Substitutions in a minibinder against a Bacteroidota protein

The target is a 3-hydroxyacyl-CoA dehydrogenase NAD binding domain-containing protein from Bacteroidota.

Target sequence: MKRSIKKVAVVGSGIMGSGIACHFANIGVQVRLFDIVPRDLTDKEKAKGLSLEDKVVRNRLVNDSLQKALKSKPSPIYHKDFAKRITTGNLEDDLHLISDCDWVIEVVVERLDIKKSVFEQIEKYRKPSSLITSNTSGMPIQYMNEMPIQLRSRF

Starting binder sequence: SEEEALVEELAREMGVSPEEVRRVVRRARRLGLRSAFSLAIYVFLAIMAEELEEIARELARAGDPLAEAIAEERDLHREMAEYHVEESLRRARQ

Predicted starting complex, target first:
């Protein structure tokens, strides 16, 4: 059966994640792009009196990553209007929003502590019918319970 | 070098060996892809397709019907990679 992919979540906004988000936006798919909440304020943020609880601070990493991608030459986005198909969020406040996504693509940098937490939250919030792909294993996580135990242990 | 720096960064993001990424980056360059983001998109899609193909083959050898679902996921990644290359080349000719 052919899947209908109308909305995608990209978890991790490094060069790969931001590029993937632009790719889906180019083909008309709505994208939710996520990254971690910063642990420290920048000097500029301190000077403005901002705190780690401020939304502009909490979304800094994902927003900076997306803006860097959109400004690159050549641009990964085919038309500037397509960028509005990408919405950003952070993994603490916004990950629950993946519940309406048809495909969740995880490209978080290889850090075991972060990756385990992210997987648990993705499984908590994703709709059961969604695809889930991780850059760590290639295995679509939605099929893990159906996988033979011997093959599943490879992941 | 510039290419090696990108290979290292993508390997870190993918959690795979730099040697595996280098092979795919060189293939992407032969297809005409140039920018770091264009290469990164191709690397993700192509490596995921290769891993899904391996899993699908193992499941098929075992007679497991999940093999078909995994093969559909592989095909989706391949189709997206092919589309990405075609669109990137079309836009580079503008």
């Amino acid at each position: 059966m052919k899947r209908s992919i109308k909305k995608v979540a990209v978890v991790g906004s490094g060069i790969m994640g931001s590029g993937i988000a632009c790719h889906f936006a180019n083909i008309g798919v709505q994208v939710r792009l996520f990254d971690i909440v910063p642990r420290d304020l920048t000097d500029k943020e301190k000077a403005k009196g901002l705190s780690l609880e401020d939304k502009v601070v909490r979304n800094r990493l994902v927003n900076d990553s997306l803006q860097k991608a959109l400004k690159s030459k050549p641009s990964p986005i085919y038309h500037k209007d397509f960028a509005k198909r990408i919405t950003t969020g952070n993994l603490e406040d916004d990950l629950h929003l993946i519940s309406d996504c048809d495909w969740v693509i995880e490209v978080v940098v290889e850090r075991l502590d972060i990756k385990k937490s992210v997987f648990e939250q993705i499984e908590k919030y994703r709709k059961p019918s969604s695809l889930i792909t991780s850059n760590t294993s290639g295995m679509p996580i939605q099929y893990m319970n159906e996988m033979p135990i011997q093959l599943r242990s490879r992941f | 070098s510039e290419e090696e720096a990108l290979v290292e960064e993508l390997a870190r993001e993918m959690g795979v060996s730099p040697e595996e990424v280098r092979r795919v980056v060189r293939r992407a360059r032969r297809l005409g892809l140039r920018s770091a983001f264009s290469l990164a998109i191709y690397v993700f899609l192509a490596i995921m397709a290769e891993e899904l193909e391996e899993i699908a083959r193992e499941l098929a050898r075992a007679g497991d019907p999940l093999a078909e679902a995994i093969a559909e996921e592989r095909d989706l990644h391949r189709e997206m990679a092919e589309y990405h290359v075609e669109e990137s080349l079309r836009r580079a000719r503008q």

All structures and outcomes described here were computed, not measured, and remain plausible but untested predictions.

The first variant combined R12I, I55L and E58D. The binder's Arg12, in helix 1, only grazed target Val109 and Glu110. In helix 3, its Ile55 lay against target Met139 and Phe155, and its Glu58 formed a salt bridge with target Arg154. The combination was predicted to bind worse than the start. It could not be placed reliably on the target, so no contacts show which substitution was responsible.

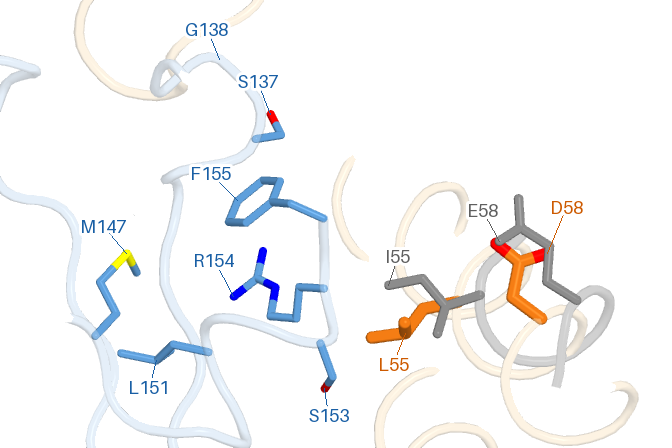
I55L and E58D near target Leu151, Arg154 and Phe155, with old side chains in gray, new ones in orange and target residues in blue. Dashes in these pictures mark polar contacts in a single prediction; the text counts only contacts that most of the models share.

I41V shortened a helix 3 side chain that rested on Gly19 and His23 in a target helix. Computed binding went up, making this the best design so far. Val41 kept both partners and added target Ile20, while binder Ala40 and Val43 reached target Met16. Glycine has no side chain, so a smaller residue opposite it probably let the helices settle closer.

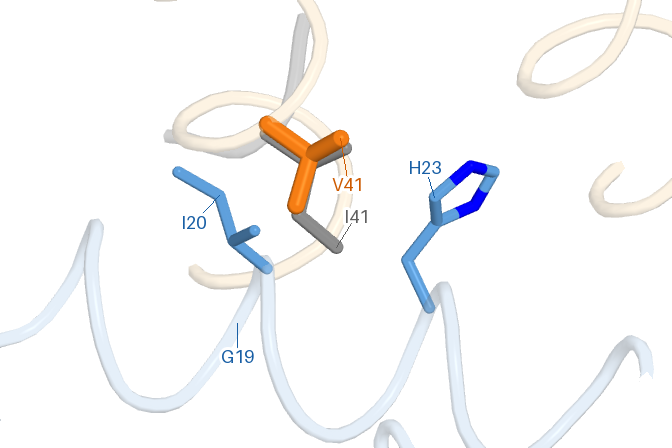
I41V beside target Gly19, Ile20 and His23.

V41Y then put an aromatic ring where that valine met target Gly19, Ile20 and His23. This variant was predicted to bind far more weakly, and no dependable bound arrangement emerged. A space that favored valine over isoleucine likely had no room for tyrosine.

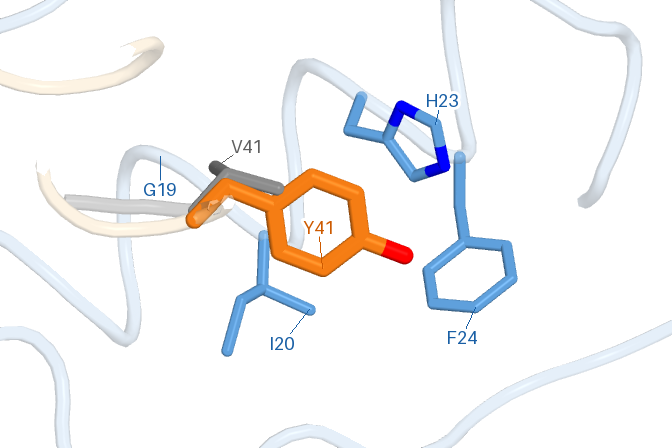
V41Y laid onto the earlier design's pose, with target Gly19, Ile20, His23 and Phe24.

One helical turn along, L45F replaced a leucine that had no consistent contact with the target. It was predicted to boost binding greatly and was carried forward. Phe45 reached target His23, Phe24 and Trp103, suggesting that its ring filled an aromatic hollow that leucine had left open.

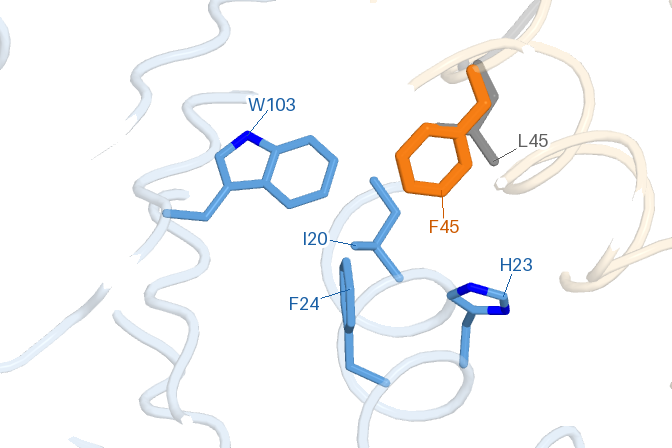
L45F with target Ile20, His23, Phe24 and Trp103.

M14L, L66D and E73I came together. Binder Met14 touched target Met16 and Asn135, and binder Leu66 touched target Tyr143, Glu146 and Met147. Binder Glu73, in helix 4, had a salt bridge to target Arg3, hydrogen bonds to target Gln142 and Tyr143, and contact with target Leu131 and Pro140. Computed binding hardly moved, and the set was not kept. Leu14 retained target Met16, Asp66 target Tyr143, and Ile73 target Leu131 and Pro140. The glutamate's polar bonds may have been worth little, unless opposing effects cancelled.

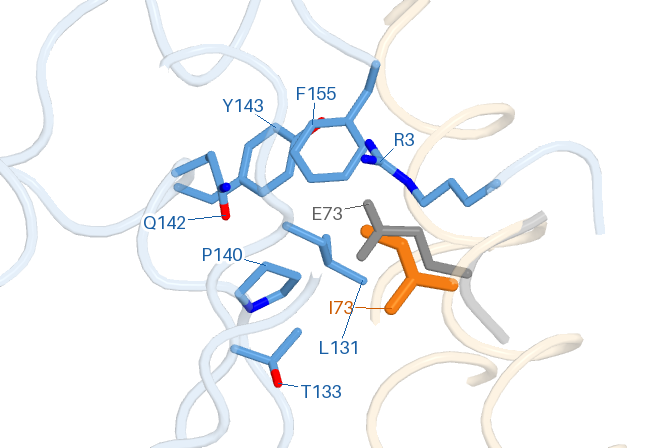
E73I among target Arg3, Leu131, Pro140, Gln142 and Tyr143.

E13N altered a helix 1 glutamate that lay against target Gly14 and hydrogen-bonded to the backbone of target Ile15 and Met16. It was predicted to be harmless but was not adopted. The binder shifted, with Asn13 touching target Met16 and keeping a backbone hydrogen bond to target Asn135. Several binder neighbors lost target Met16, and the contacts do not explain why the losses cost so little.

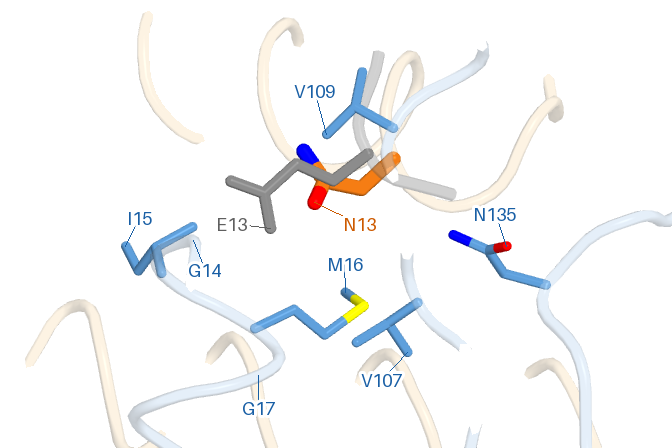
E13N near target Gly14, Ile15, Met16 and Asn135.

In the loop between binder helices 3 and 4, D64P replaced an aspartate that touched target Pro148. The substitution was predicted to diminish binding. Pro64 found no lasting partner, and binder Ile55 and Glu73 lost target Met139 and Pro140, respectively. Proline restricts the backbone and may have disturbed the helices on either side.

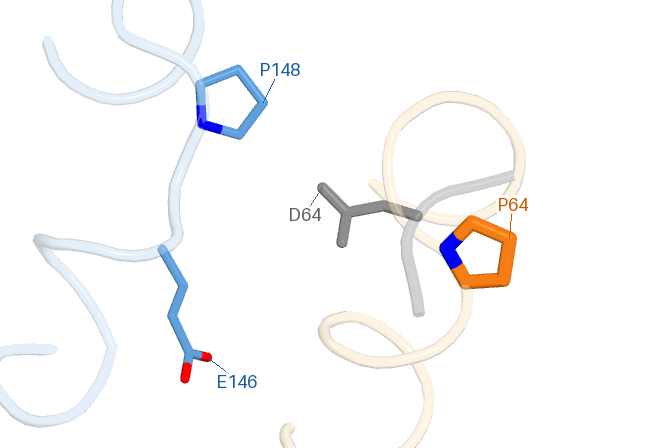
D64P beside target Glu146 and Pro148.

Y83A removed a helix 4 ring that leaned on target Ile27. Predicted binding was about the same, and the tyrosine stayed. Ala83 made no regular contact, and some binder contacts with target Ile15 and Met16 also lapsed. The ring apparently contributed little.

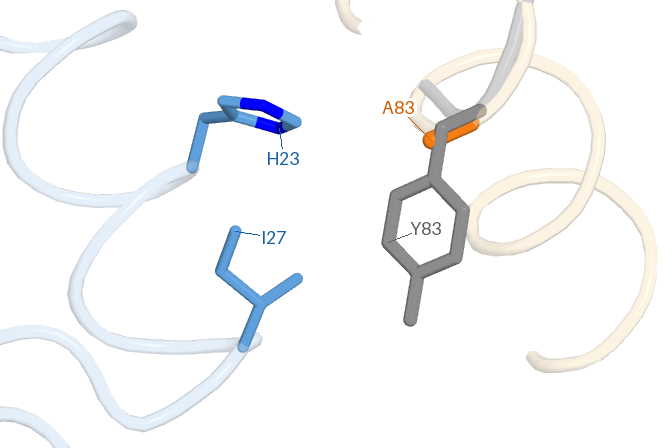
Y83A with target His23 and Ile27.

L76I changed the branching of a helix 4 residue lying on Trp103, in a target strand. The swap was predicted to be neutral and was left behind. Ile76 kept target Trp103 and added target Leu131, amid mixed gains and losses elsewhere. Either hydrophobic shape seemed to serve.

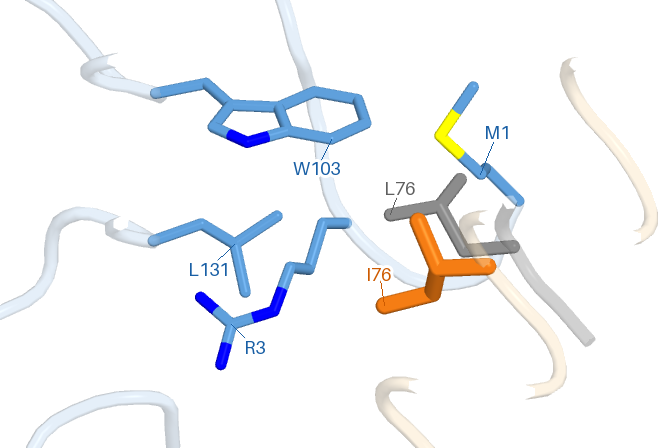
L76I near target Trp103 and Leu131.

The next variant carried M14N, L59M and A69V. Binder Met14 contacted target Met16 and Asn135, binder Leu59 met target Met147, Pro148 and Leu151, and binder Ala69 touched target Tyr143. Computed binding went down sharply. Asn14 held only target Met16, Met59 had no stable contact, and Val69 stayed on target Tyr143. Weaker hydrophobic packing at binder positions 14 and 59 is a plausible cause, though neither substitution was tested alone.

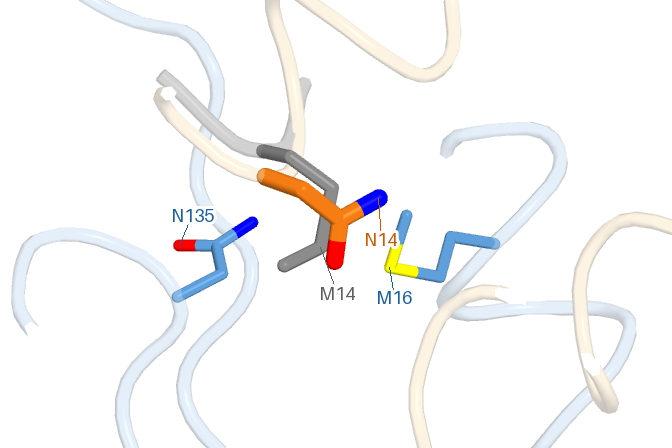
M14N beside target Met16 and Asn135.

I70L exchanged a helix 4 isoleucine that sat against target Pro140 and Tyr143. The variant was predicted to bind about equally well, so isoleucine remained. Leu70 kept both partners and added target Met139, a reminder that an extra contact need not improve predicted binding.

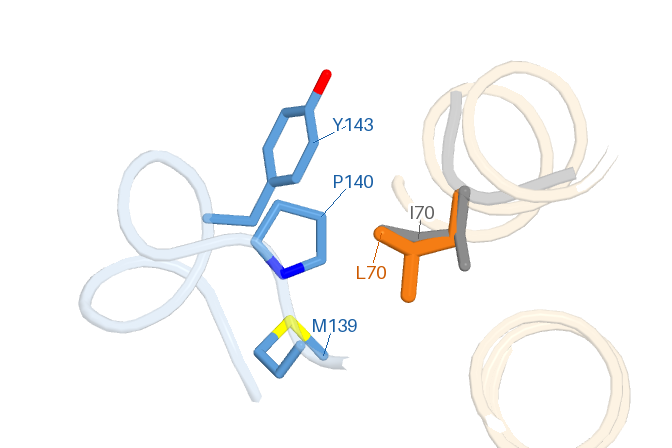
I70L with target Met139, Pro140 and Tyr143.

E58W replaced the binder glutamate that touched target Leu151 and paired with the charge of target Arg154. It was predicted to be harmless, and it too was set aside. Trp58 lay against the same partners without a salt bridge. Perhaps the ring's packing compensated, or the bridge had been weak, as those exposed to water often are.

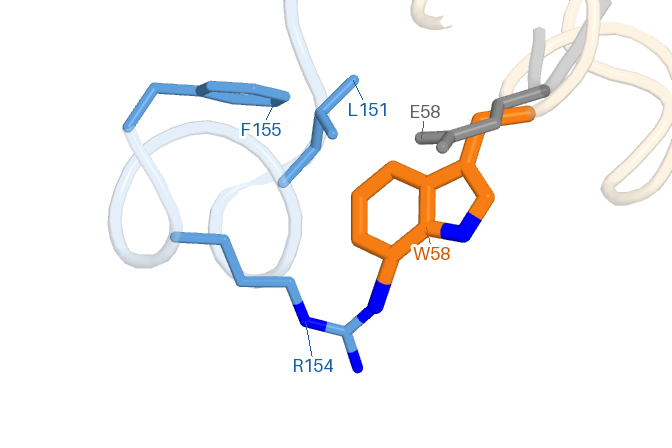
E58W near target Leu151, Arg154 and Phe155.

I70W put a much larger residue where the binder's isoleucine met target Pro140 and Tyr143. Computed binding stayed roughly level, leaving the best design so far unchanged. The binder moved, and Trp70 touched target Pro148 and Leu151 instead. Together with I70L, this suggested a region with no need for an exact fit.

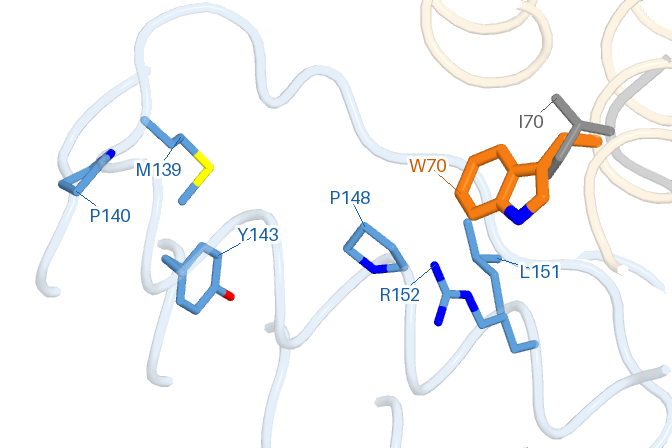
I70W among target Pro140, Tyr143, Pro148 and Leu151.

E73K, E87L and R91Y all fell in helix 4. Binder Glu73 had its salt bridge to target Arg3 and hydrogen bonds to target Gln142 and Tyr143. Binder Glu87 and Arg91 both touched Tyr78 in a target loop, the arginine also bonding to its backbone. This variant was predicted to bind more tightly and became the best design so far. Lys73 hydrogen-bonded to the backbone of target Ile132, Leu87 lay on target Tyr78, and Tyr91 met target Tyr78 and His79. The binder shifted, giving up helix 3 contacts with target Gly138, Met139 and Pro140. Better nonpolar cover for the target's Tyr78 may have helped, but no single substitution can be credited.

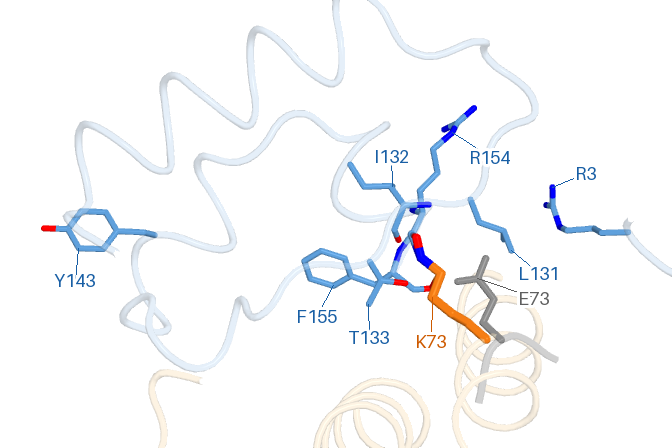
E73K with target Arg3, Leu131, Ile132 and Tyr143.

L6I, M48L and M80W followed. Binder Leu6 just brushed target Ile15, binder Met48 touched target Thr133, and binder Met80 lay against target Phe24 and Trp103. The set was predicted to be very harmful. Ile6 had no consistent partner, Leu48 moved to target Ser134 and Asn135, and Trp80 added target Met1, His23 and Ile27. In the shifted complex, binder His77 lost target Trp103, and binder Leu87 and Ser88 lost their holds on target Tyr78. The bulky tryptophan may have displaced helix 4, although its effect was not isolated.

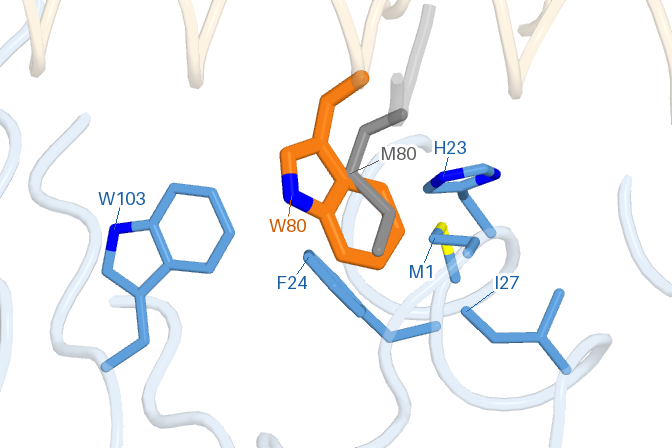
M80W among target Met1, His23, Phe24, Ile27 and Trp103.

H77F changed a helix 4 histidine that touched target Trp103 and Thr133 and hydrogen-bonded to the threonine. Computed binding went down. Phe77 kept both neighbors but could not form the bond, while binder Phe44 lost target Thr133 and binder Phe45 lost target Trp103. The site seemed to prefer a smaller ring with a polar edge.

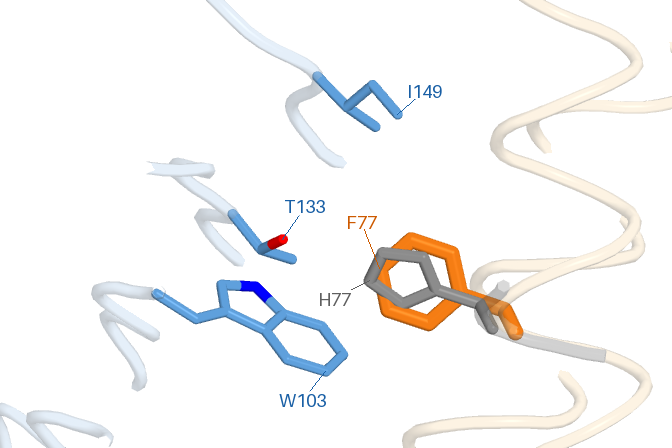
H77F beside target Trp103 and Thr133.

F44H altered a helix 3 ring nestled among target Met16, Ile20, Ile105, Val107 and Thr133. The variant was predicted to bind more weakly. Of those partners His44 kept only Ile20, and it added target Asn135. Histidine was probably too small and polar for this largely hydrophobic pocket.

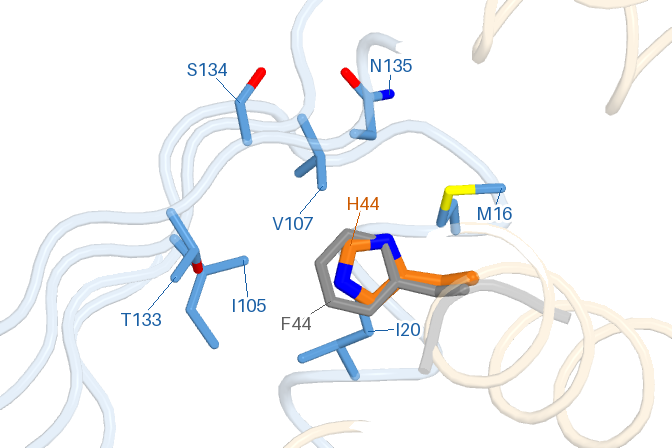
F44H with target Met16, Ile20, Ile105, Val107, Thr133 and Asn135.

Another variant joined E9F, F45D and E51N. Binder Glu9 touched target Ile15, binder Phe45 rested on target Phe24 and Trp103, and binder Glu51 no longer had a regular partner. These substitutions were predicted to diminish binding severely, and the binder's position became uncertain. Burying aspartate's charge among aromatic rings is a likely cause, though the other changes may have contributed.

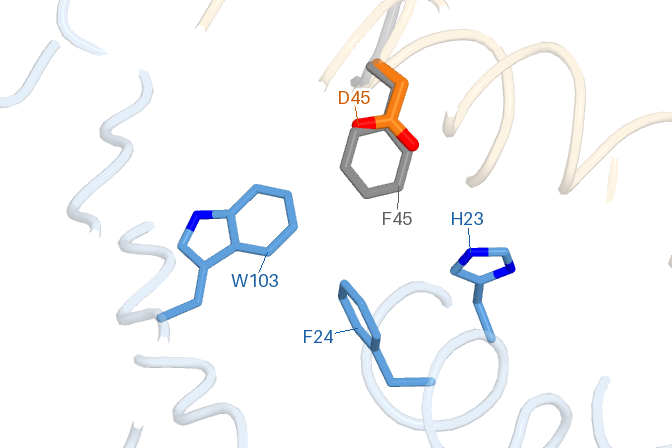
F45D laid onto the earlier design's pose, with target His23, Phe24 and Trp103.

The best design overall carried I41V, L45F, E73K, E87L and R91Y. It was predicted to bind far better than the start, with a confidently modelled interface.

Final binder sequence: SEEEALVEELAREMGVSPEEVRRVVRRARRLGLRSAFSLAVYVFFAIMAEELEEIARELARAGDPLAEAIAEKRDLHREMAEYHVELSLRYARQ

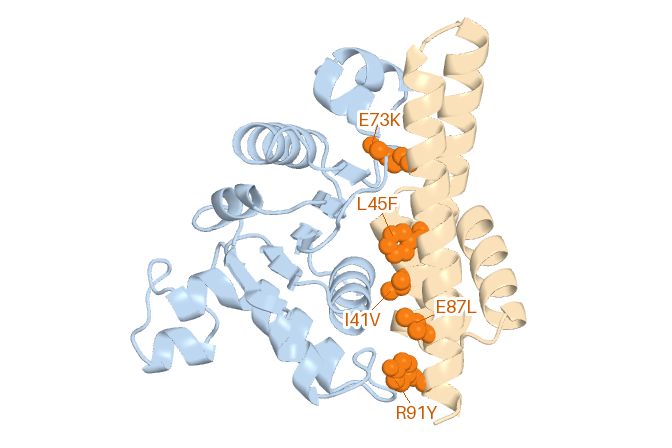
The whole final complex, with the target in pale blue, the binder in pale orange and side chains that differ from the start as orange spheres.

Against this target, the predictions favored a closely fitted hydrophobic core on binder helix 3: a small valine at 41 facing target Gly19, phenylalanine at 44 among target Met16, Ile20, Ile105 and Val107, and phenylalanine at 45 against target Phe24 and Trp103. On helix 4 they favored histidine at 77, hydrogen-bonded to target Thr133, and, as a group, lysine at 73 near the target's Ile132 backbone with leucine at 87 and tyrosine at 91 on target Tyr78. Binder positions 13, 58, 70, 76 and 83 tolerated the single substitutions tried.

The predictions argued against bulk at binder position 41, a polar ring at 44, a wholly nonpolar ring at 77 and proline at 64. Charge at 45, tryptophan at 80 and asparagine at 14 also looked best avoided, though that evidence came only from combined substitutions.